# Nanobody substitutions against a RelE/ParE family toxin

A lone phenylalanine was the only aromatic residue in the site studied here, on a type II toxin-antitoxin system RelE/ParE family toxin from *Nonomuraea*. It sat on a strand, in a site otherwise made up mostly of aliphatic and charged residues on helices.

Target sequence: MKVPVHFAPGVKDALRLAPLTLRASIVDALLDLADDPTPPDAVPYAEIPGAYELVTPTFRALYTYGPDDIDHVSIWVLHINT

Starting nanobody (VHH) sequence: QVQLQESGGGLVQAGGSLRLSCTTSGRTSSLKSISWFRQAPGEEREFVGAIDWVEIFTDYADSVKGRFTISRDNAKNTFYLQMNSLKTEDTAVYYCAASERVVVIRPEEAAYWGQGTQVTVSS

Co-folded model of the target and the binder:
């Protein structure tokens, strides 16, 4: 089951400007995250309830995973740091 | 198991436009991209363009850049190929293909294929 992935303002545009290899690896990881939202390499982000940081050798992605309303669960990618 | 179904093909005059649809169904959770290919008689399948499931990558063959656009509907189960300024050399069977990879430009990298839809561009 693939969870919907949303992006905070500006995040998509920044990704489209990233070098091709990095951009591909980030998108690949986000789509895997949509299929498995709390993998071992995503650590809880203590300052924001429901937030996690996906840590890889080439980037970090700050995202939330949880209900947007009572019946929907989604991922919001808040920031990507390279 | 994933099913892909193309629609929207037909006969159109050069300079005209068509919009093809690719409807996805089944277990689509593993899919990462949709690609369009085309095949004219006696030729191998040619890459036309691709889009990933979160719409970060949009790639097009040089022969169609500026004329063709791939998009996705709000329900996220249908992808479109908008073809503008059509030329007779665009005549082909158009296929949508789906993959578990983010970028697919070679036919052997696709996991699933539709049955194709004929586009014929007359002069």
């Amino acid at each position: 089951m693939k969870v919907p992935v949303h992006f905070a303002p500006g995040v998509k545009d920044a990704l489209r400007l990233a070098p091709l290899t990095l951009r591909a690896s980030i998108v690949d990881a986000l789509l895997d995250l949509a299929d498995d939202p709390t993998p071992p390499d995503a650590v809880p982000y203590a300052e924001i309830p429901g937030a996690y940081e996906l840590v890889t050798p080439t980037f970090r992605a700050l995202y939330t995973y949880g209900p947007d309303d009572i019946d929907h669960v989604s991922i919001w990618v808040l920031h990507i740091n390279t | 198991q994933v099913q892909l179904q193309e629609s929207g093909g037909g006969l159109v005059q050069a300079g005209g436009s068509l919009r093809l649809s690719c409807t996805t169904s089944g277990r689509t959770s593993s899919l990462k991209s949709i690609s369009w290919f085309r095949q004219a008689p006696g030729e191998e399948r040619e890459f036309v363009g691709a889009i990933d499931w979160v719409e970060i990558f949009t790639d097009y063959a040089d022969s169609v850049k500026g004329r063709f656009t791939i998009s996705r509907d709000n329900a996220k189960n249908t992808f479109y190929l908008q073809m503008n300024s059509l030329k007779t050399e665009d005549t082909a069977v158009y296929y949508c293909a789906a993959s578990e990879r983010v970028v697919v430009i070679r036919p052997e990298e696709a996991a699933y294929w539709g049955q194709g839809t004929q586009v014929t561009v007359s002069s």

All structures and binding outcomes described here were computed, not measured. Residues are numbered sequentially along each chain rather than by an antibody scheme, and CDR1, CDR2 and CDR3 are the nanobody's three binding loops. Each round made substitutions in the template, meaning the best design so far, and compared the variant with it.

## Round 1: T28Y

The substitution T28Y placed a tyrosine in CDR1, where the binder's threonine only grazed target K2. Predicted binding was essentially unchanged, and the starting design remained the template. The tyrosine also just brushed K2, which suggested that this position lay too far out on the rim for a larger side chain to matter.

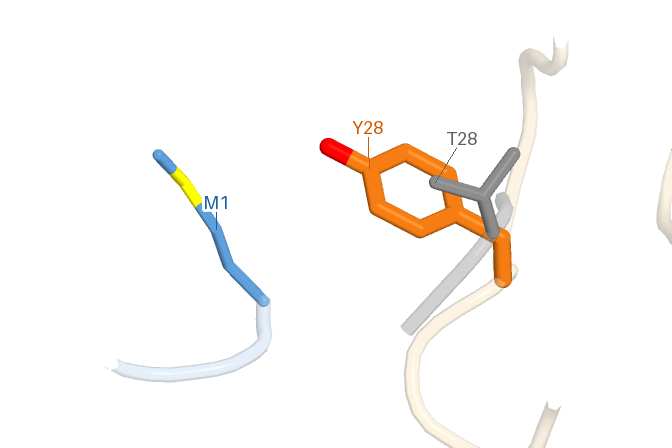
T28Y near target M1, with the old side chain in gray, the new one in orange and the target in blue. Dashes in these pictures mark polar contacts in a single prediction; the text follows the consensus of the predictions, so the two can differ.

## Round 2: V102F

In CDR3, V102F replaced a valine that rested against target V27 and D28. The variant was predicted to bind much more weakly and was dropped. No reliable bound arrangement emerged, so its contacts could not be read. The valine lay directly on a helical surface, and there was probably too little room there for a rigid phenyl ring.

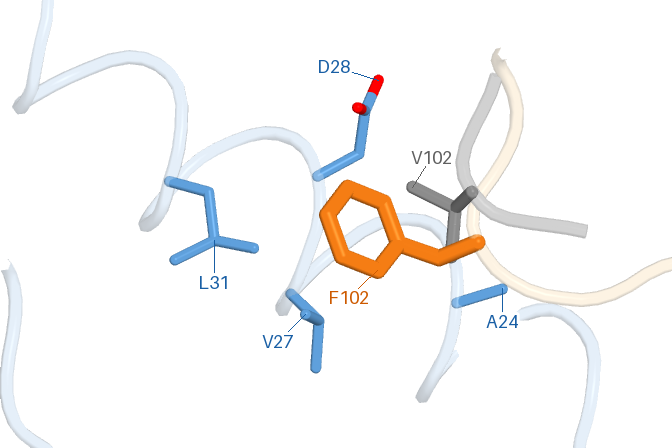
V102F beside target A24, V27, D28 and L31.

## Round 3: S29Y and K32Y

Two CDR1 residues became tyrosine together, through S29Y and K32Y. Binder S29 had made a backbone hydrogen bond to target K2, while binder K32 formed salt bridges with target D28 and D32 and leaned on target L31.

Predicted binding was far weaker, and the template was kept. The complex could not be modelled with confidence. Tyrosine cannot replace the positive charge that paired with the two aspartates, making K32Y a plausible cause, but this round did not separate the substitutions.

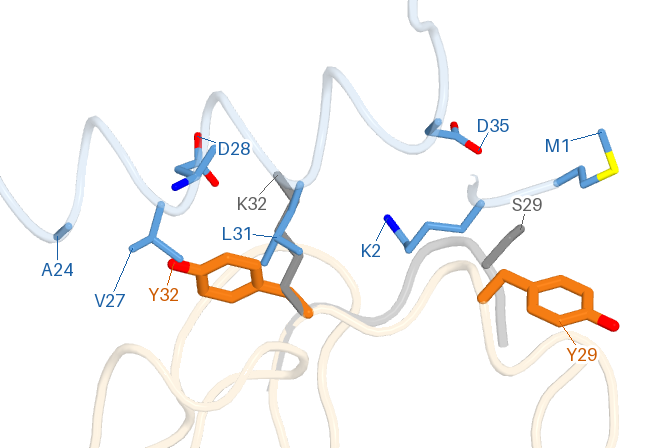
S29Y and K32Y overlaid on the template's pose, with target residues including K2, D28, L31 and D35.

## Round 4: I56D

Binder I56, in CDR2, nestled among target K12, L15, R23 and V27, and I56D exchanged it for aspartate. The result was expected to be a much weaker binder and was set aside. Its placement on the target was uncertain. Nearby lysine and arginine might seem to invite an acid, but their long carbon stems can also line a nonpolar pocket. Burying a short, charged side chain beside L15 and V27 probably cost more than any charge pairing returned.

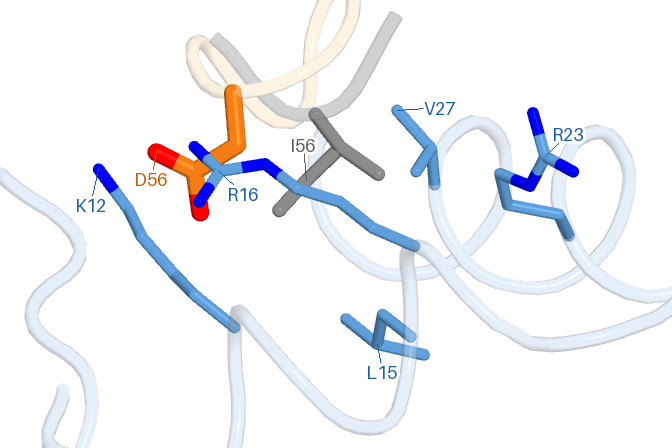
I56D overlaid on the template's pose, among target K12, L15, R16, R23 and V27.

## Round 5: F57I

The substitution F57I removed an aromatic ring from CDR2, where it had lain against target L20, R23, A24 and V27. This variant was predicted to bind more tightly and became the template.

The isoleucine touched the same target residues, and its neighbour, binder I56, gained a contact with target F7. A smaller branched side chain may have let the loop settle more closely against the target while still covering the nonpolar patch.

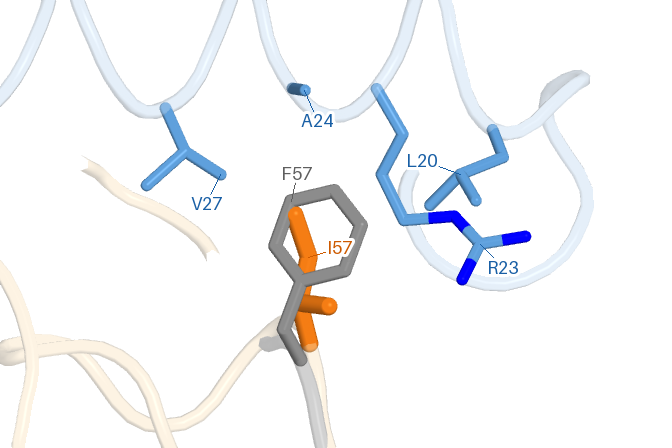
F57I against target L20, R23, A24 and V27.

## Round 6: V103I

With I57 in place, V103I lengthened a CDR3 valine that had no consistent contact with the target. Predicted binding stayed about level, so the substitution was not kept. The isoleucine found no lasting contact either, and its extra carbon presumably buried nothing at the interface.

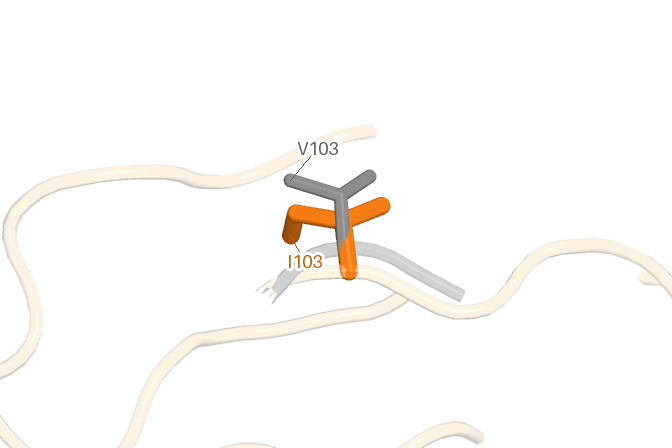
V103I, with no target residue close enough to be drawn.

## Round 7: V54D

In the template, CDR2 residue V54 touched target F7 and L31 and made a backbone hydrogen bond to target K12. V54D put an acid of similar size in its place. The variant was predicted to bind far more weakly and was discarded. It gave no dependable model of the complex. A carboxylate in this nonpolar spot would probably have shed its water without finding a partner to compensate.

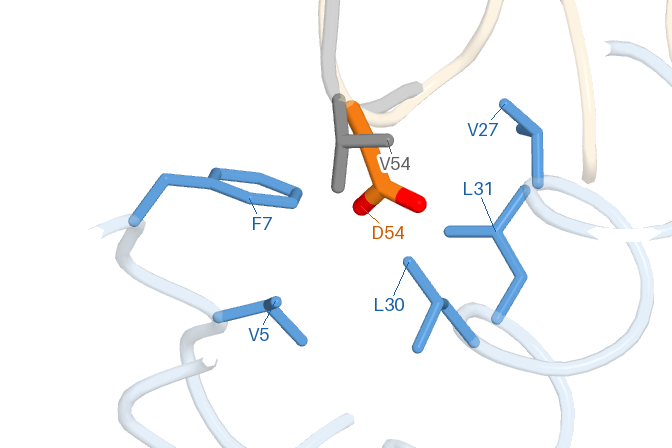
V54D overlaid on the template's pose, near target V5, F7, V27, L30 and L31.

## Round 8: V54E

V54E replaced the same valine, next to target F7 and L31, with the longer and more flexible glutamate. Predicted binding was again much weaker, and valine stayed. The binding geometry was unresolved here too. Extra reach evidently offered no rescue, which pointed to charge, more than length, as the difficulty with both acids.

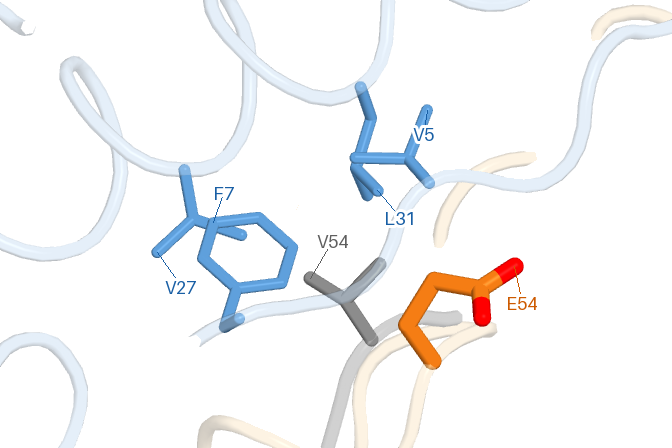
V54E near target V5, F7, V27 and L31.

## Round 9: S29F and E55D

This round combined S29F in CDR1 with E55D in CDR2. Both original residues made backbone hydrogen bonds, S29 to target K2 and E55 to target R16. The pair was predicted to bind about as tightly as the template, and neither substitution was carried forward.

Both hydrogen bonds survived, as bonds made through the main chain often do when a side chain changes. The new phenylalanine also lay against K2, but covering a flexible lysine on a target loop may have been worth little.

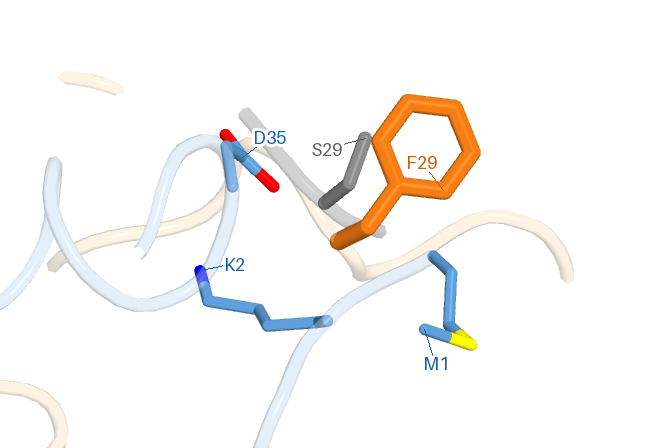
S29F beside target M1, K2 and D35.

## Round 10: I56Y

I56Y introduced a tyrosine where the binder's isoleucine was surrounded by target F7, K12, L15, R23 and V27. This design was expected to be a far weaker binder, leaving the template as it was. No trustworthy pose was obtained. Although target F7 offered a possible aromatic partner, the enclosed space was likely too small for a long, rigid ring.

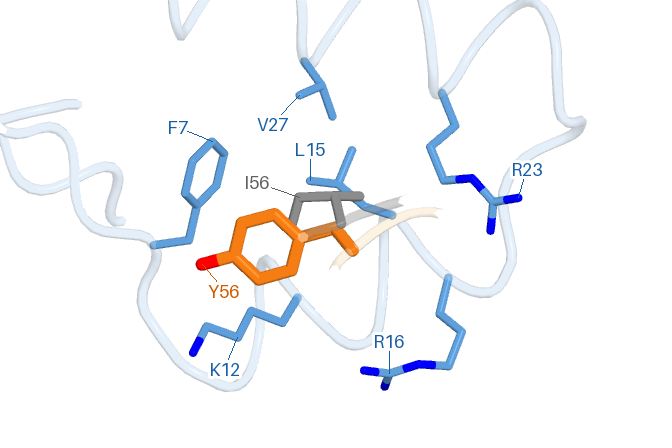
I56Y among target F7, K12, L15, R16, R23 and V27.

## Round 11: K32Q and I56Q

Glutamine entered two binder positions through K32Q and I56Q. The lysine had paired with target D28 and D32 and touched target L31, and the isoleucine had filled the pocket around target L15 and V27.

Predicted binding became much weaker, and the pair was rejected. The variant could not be placed reliably on the target. Neutral glutamine cannot form the salt bridges of position 32, and it is more polar than the isoleucine at 56. On this round alone, either change or both could have been responsible.

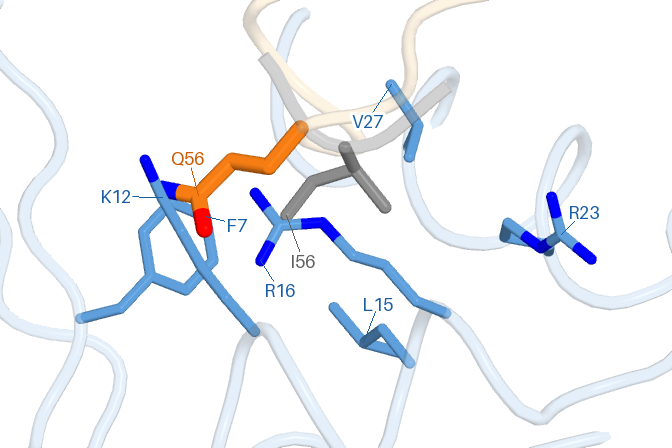
I56Q overlaid on the template's pose, among target F7, K12, L15, R16, R23 and V27.

## Round 12: V54L

V54L added a carbon to the CDR2 side chain that contacted target F7 and L31. The leucine variant was expected to be a stronger binder, and it became the template, now carrying L54 and I57.

Leucine kept the contact with target L31 and the backbone hydrogen bond to K12, and it reached target V5 and L30 in place of F7. Its longer nonpolar side chain probably filled the space between strand and helix more fully.

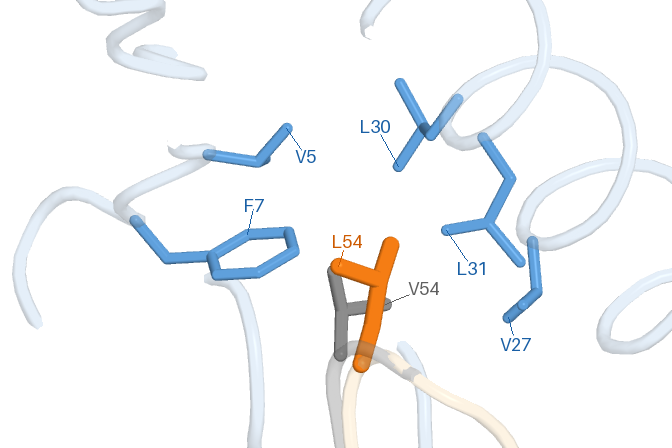
V54L among target V5, F7, V27, L30 and L31.

## Round 13: K32R and V102Y

K32R changed the CDR1 lysine that bridged target D28 and D32, while V102Y changed the CDR3 valine lying on target A24, V27 and D28. The combination was predicted to bind far more weakly and was not adopted.

Arginine preserved both salt bridges and added a hydrogen bond to the backbone of target D28. Tyrosine, however, touched only A24. Elsewhere, binder I57 lost target V27, while binder L54 picked up F7 and V27. Given the result for V102F alone, the ring at 102 was the likelier cause, perhaps because it shifted the binder on the helix, though arginine was never tested separately.

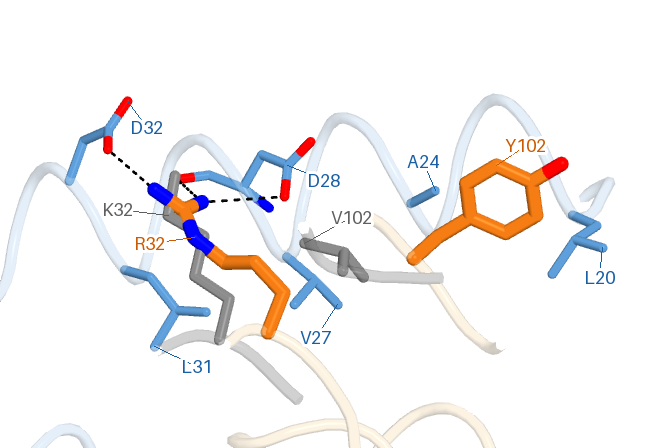
K32R and V102Y with target L20, A24, V27, D28, L31 and D32.

## Round 14: L54K

Binder L54 sat against target V5, L30 and L31, and L54K replaced it with lysine. Predicted binding was much weaker, so leucine was retained. There was no convincing bound structure to inspect. Lysine has a long carbon stem, but its charged tip probably suited this nonpolar recess no better than the acids had.

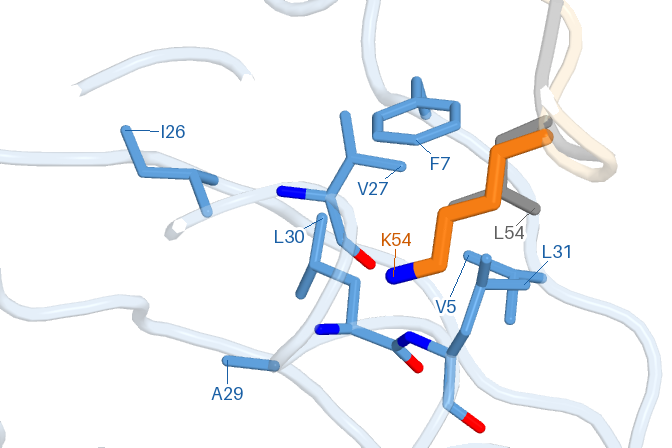
L54K overlaid on the template's pose, with target residues including V5, F7, L30 and L31.

## Round 15: S30G and I105R

S30G removed a CDR1 side chain at a position that only skimmed target K2, and I105R replaced a CDR3 residue with no persistent target contact. The variant was predicted to bind more tightly, and both substitutions entered the template.

Binder G30 made a backbone hydrogen bond to target D35, while binder S29 lost its bond to K2. Glycine's flexibility may have allowed the loop to rearrange. R105 remained without a stable contact, although it could have added long-range attraction to the target's acidic residues. Neither substitution could be credited alone.

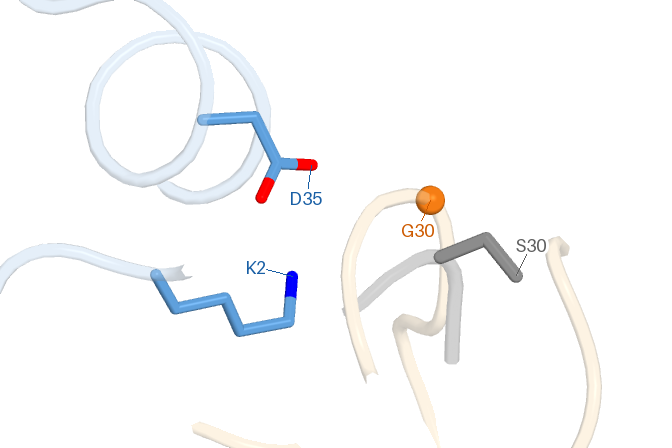
S30G near target K2 and D35.

## Round 16: I56Q

I56Q was now made by itself, replacing the isoleucine enclosed by target F7, K12, L15, R23 and V27. Predicted binding was about the same, and the template kept isoleucine.

Glutamine touched only L15 and V27, so the contacts did not explain the tolerance. Being uncharged and flexible, it may have avoided the problems of aspartate and tyrosine. The result also cast suspicion on K32Q in round 11, although the template had changed since then.

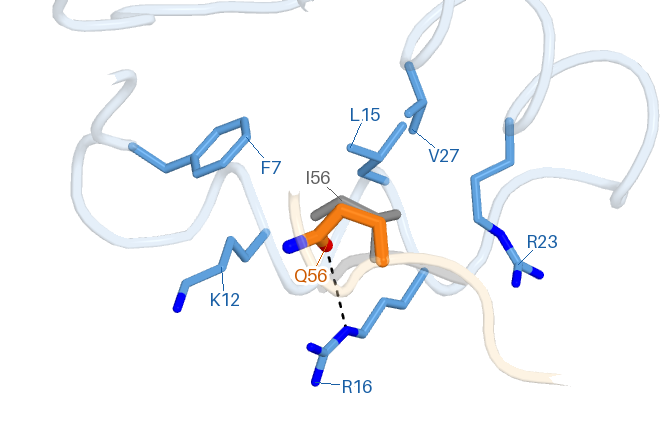
I56Q among target F7, K12, L15, R16, R23 and V27.

## The best design

The template from round 15 ranked best overall. It carried S30G, V54L, F57I and I105R, and it was expected to be a much stronger binder than the starting design, with a confidently modelled interface.

Final sequence: QVQLQESGGGLVQAGGSLRLSCTTSGRTSGLKSISWFRQAPGEEREFVGAIDWLEIITDYADSVKGRFTISRDNAKNTFYLQMNSLKTEDTAVYYCAASERVVVRRPEEAAYWGQGTQVTVSS

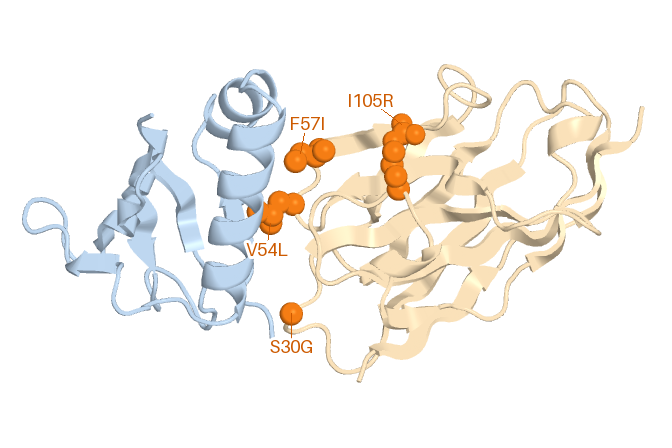
The whole final complex, with the target in pale blue, the binder in pale orange and the side chains that differ from the start as orange spheres.

## What this target wants from a binder

The predictions favored a CDR2 that laid medium-sized aliphatic side chains on the target's nonpolar surface. Leucine was preferred at binder position 54, against target V5, L30 and L31, and isoleucine at 57, against target L20, R23 and A24. Isoleucine at 56 filled the pocket around target F7, L15 and V27, where neutral glutamine was also tolerated. Binder D52 and W53 added packing but were never varied.

Around this core, the predictions favored a compact valine at binder position 102 and, judging only from paired substitutions, a positive charge at 32 facing target D28 and D32. Glycine at 30 and arginine at 105 were favored as a pair. Backbone hydrogen bonds from binder G30, L31 and E55 reached target D35, K2 and R16, respectively, while T28Y, V103I and the S29F and E55D pair made little difference.

The changes to avoid, according to the predictions, were a charge of either sign at binder position 54, an acid or a bulky ring at 56, an aromatic ring at 102, and probably loss of the positive charge at 32.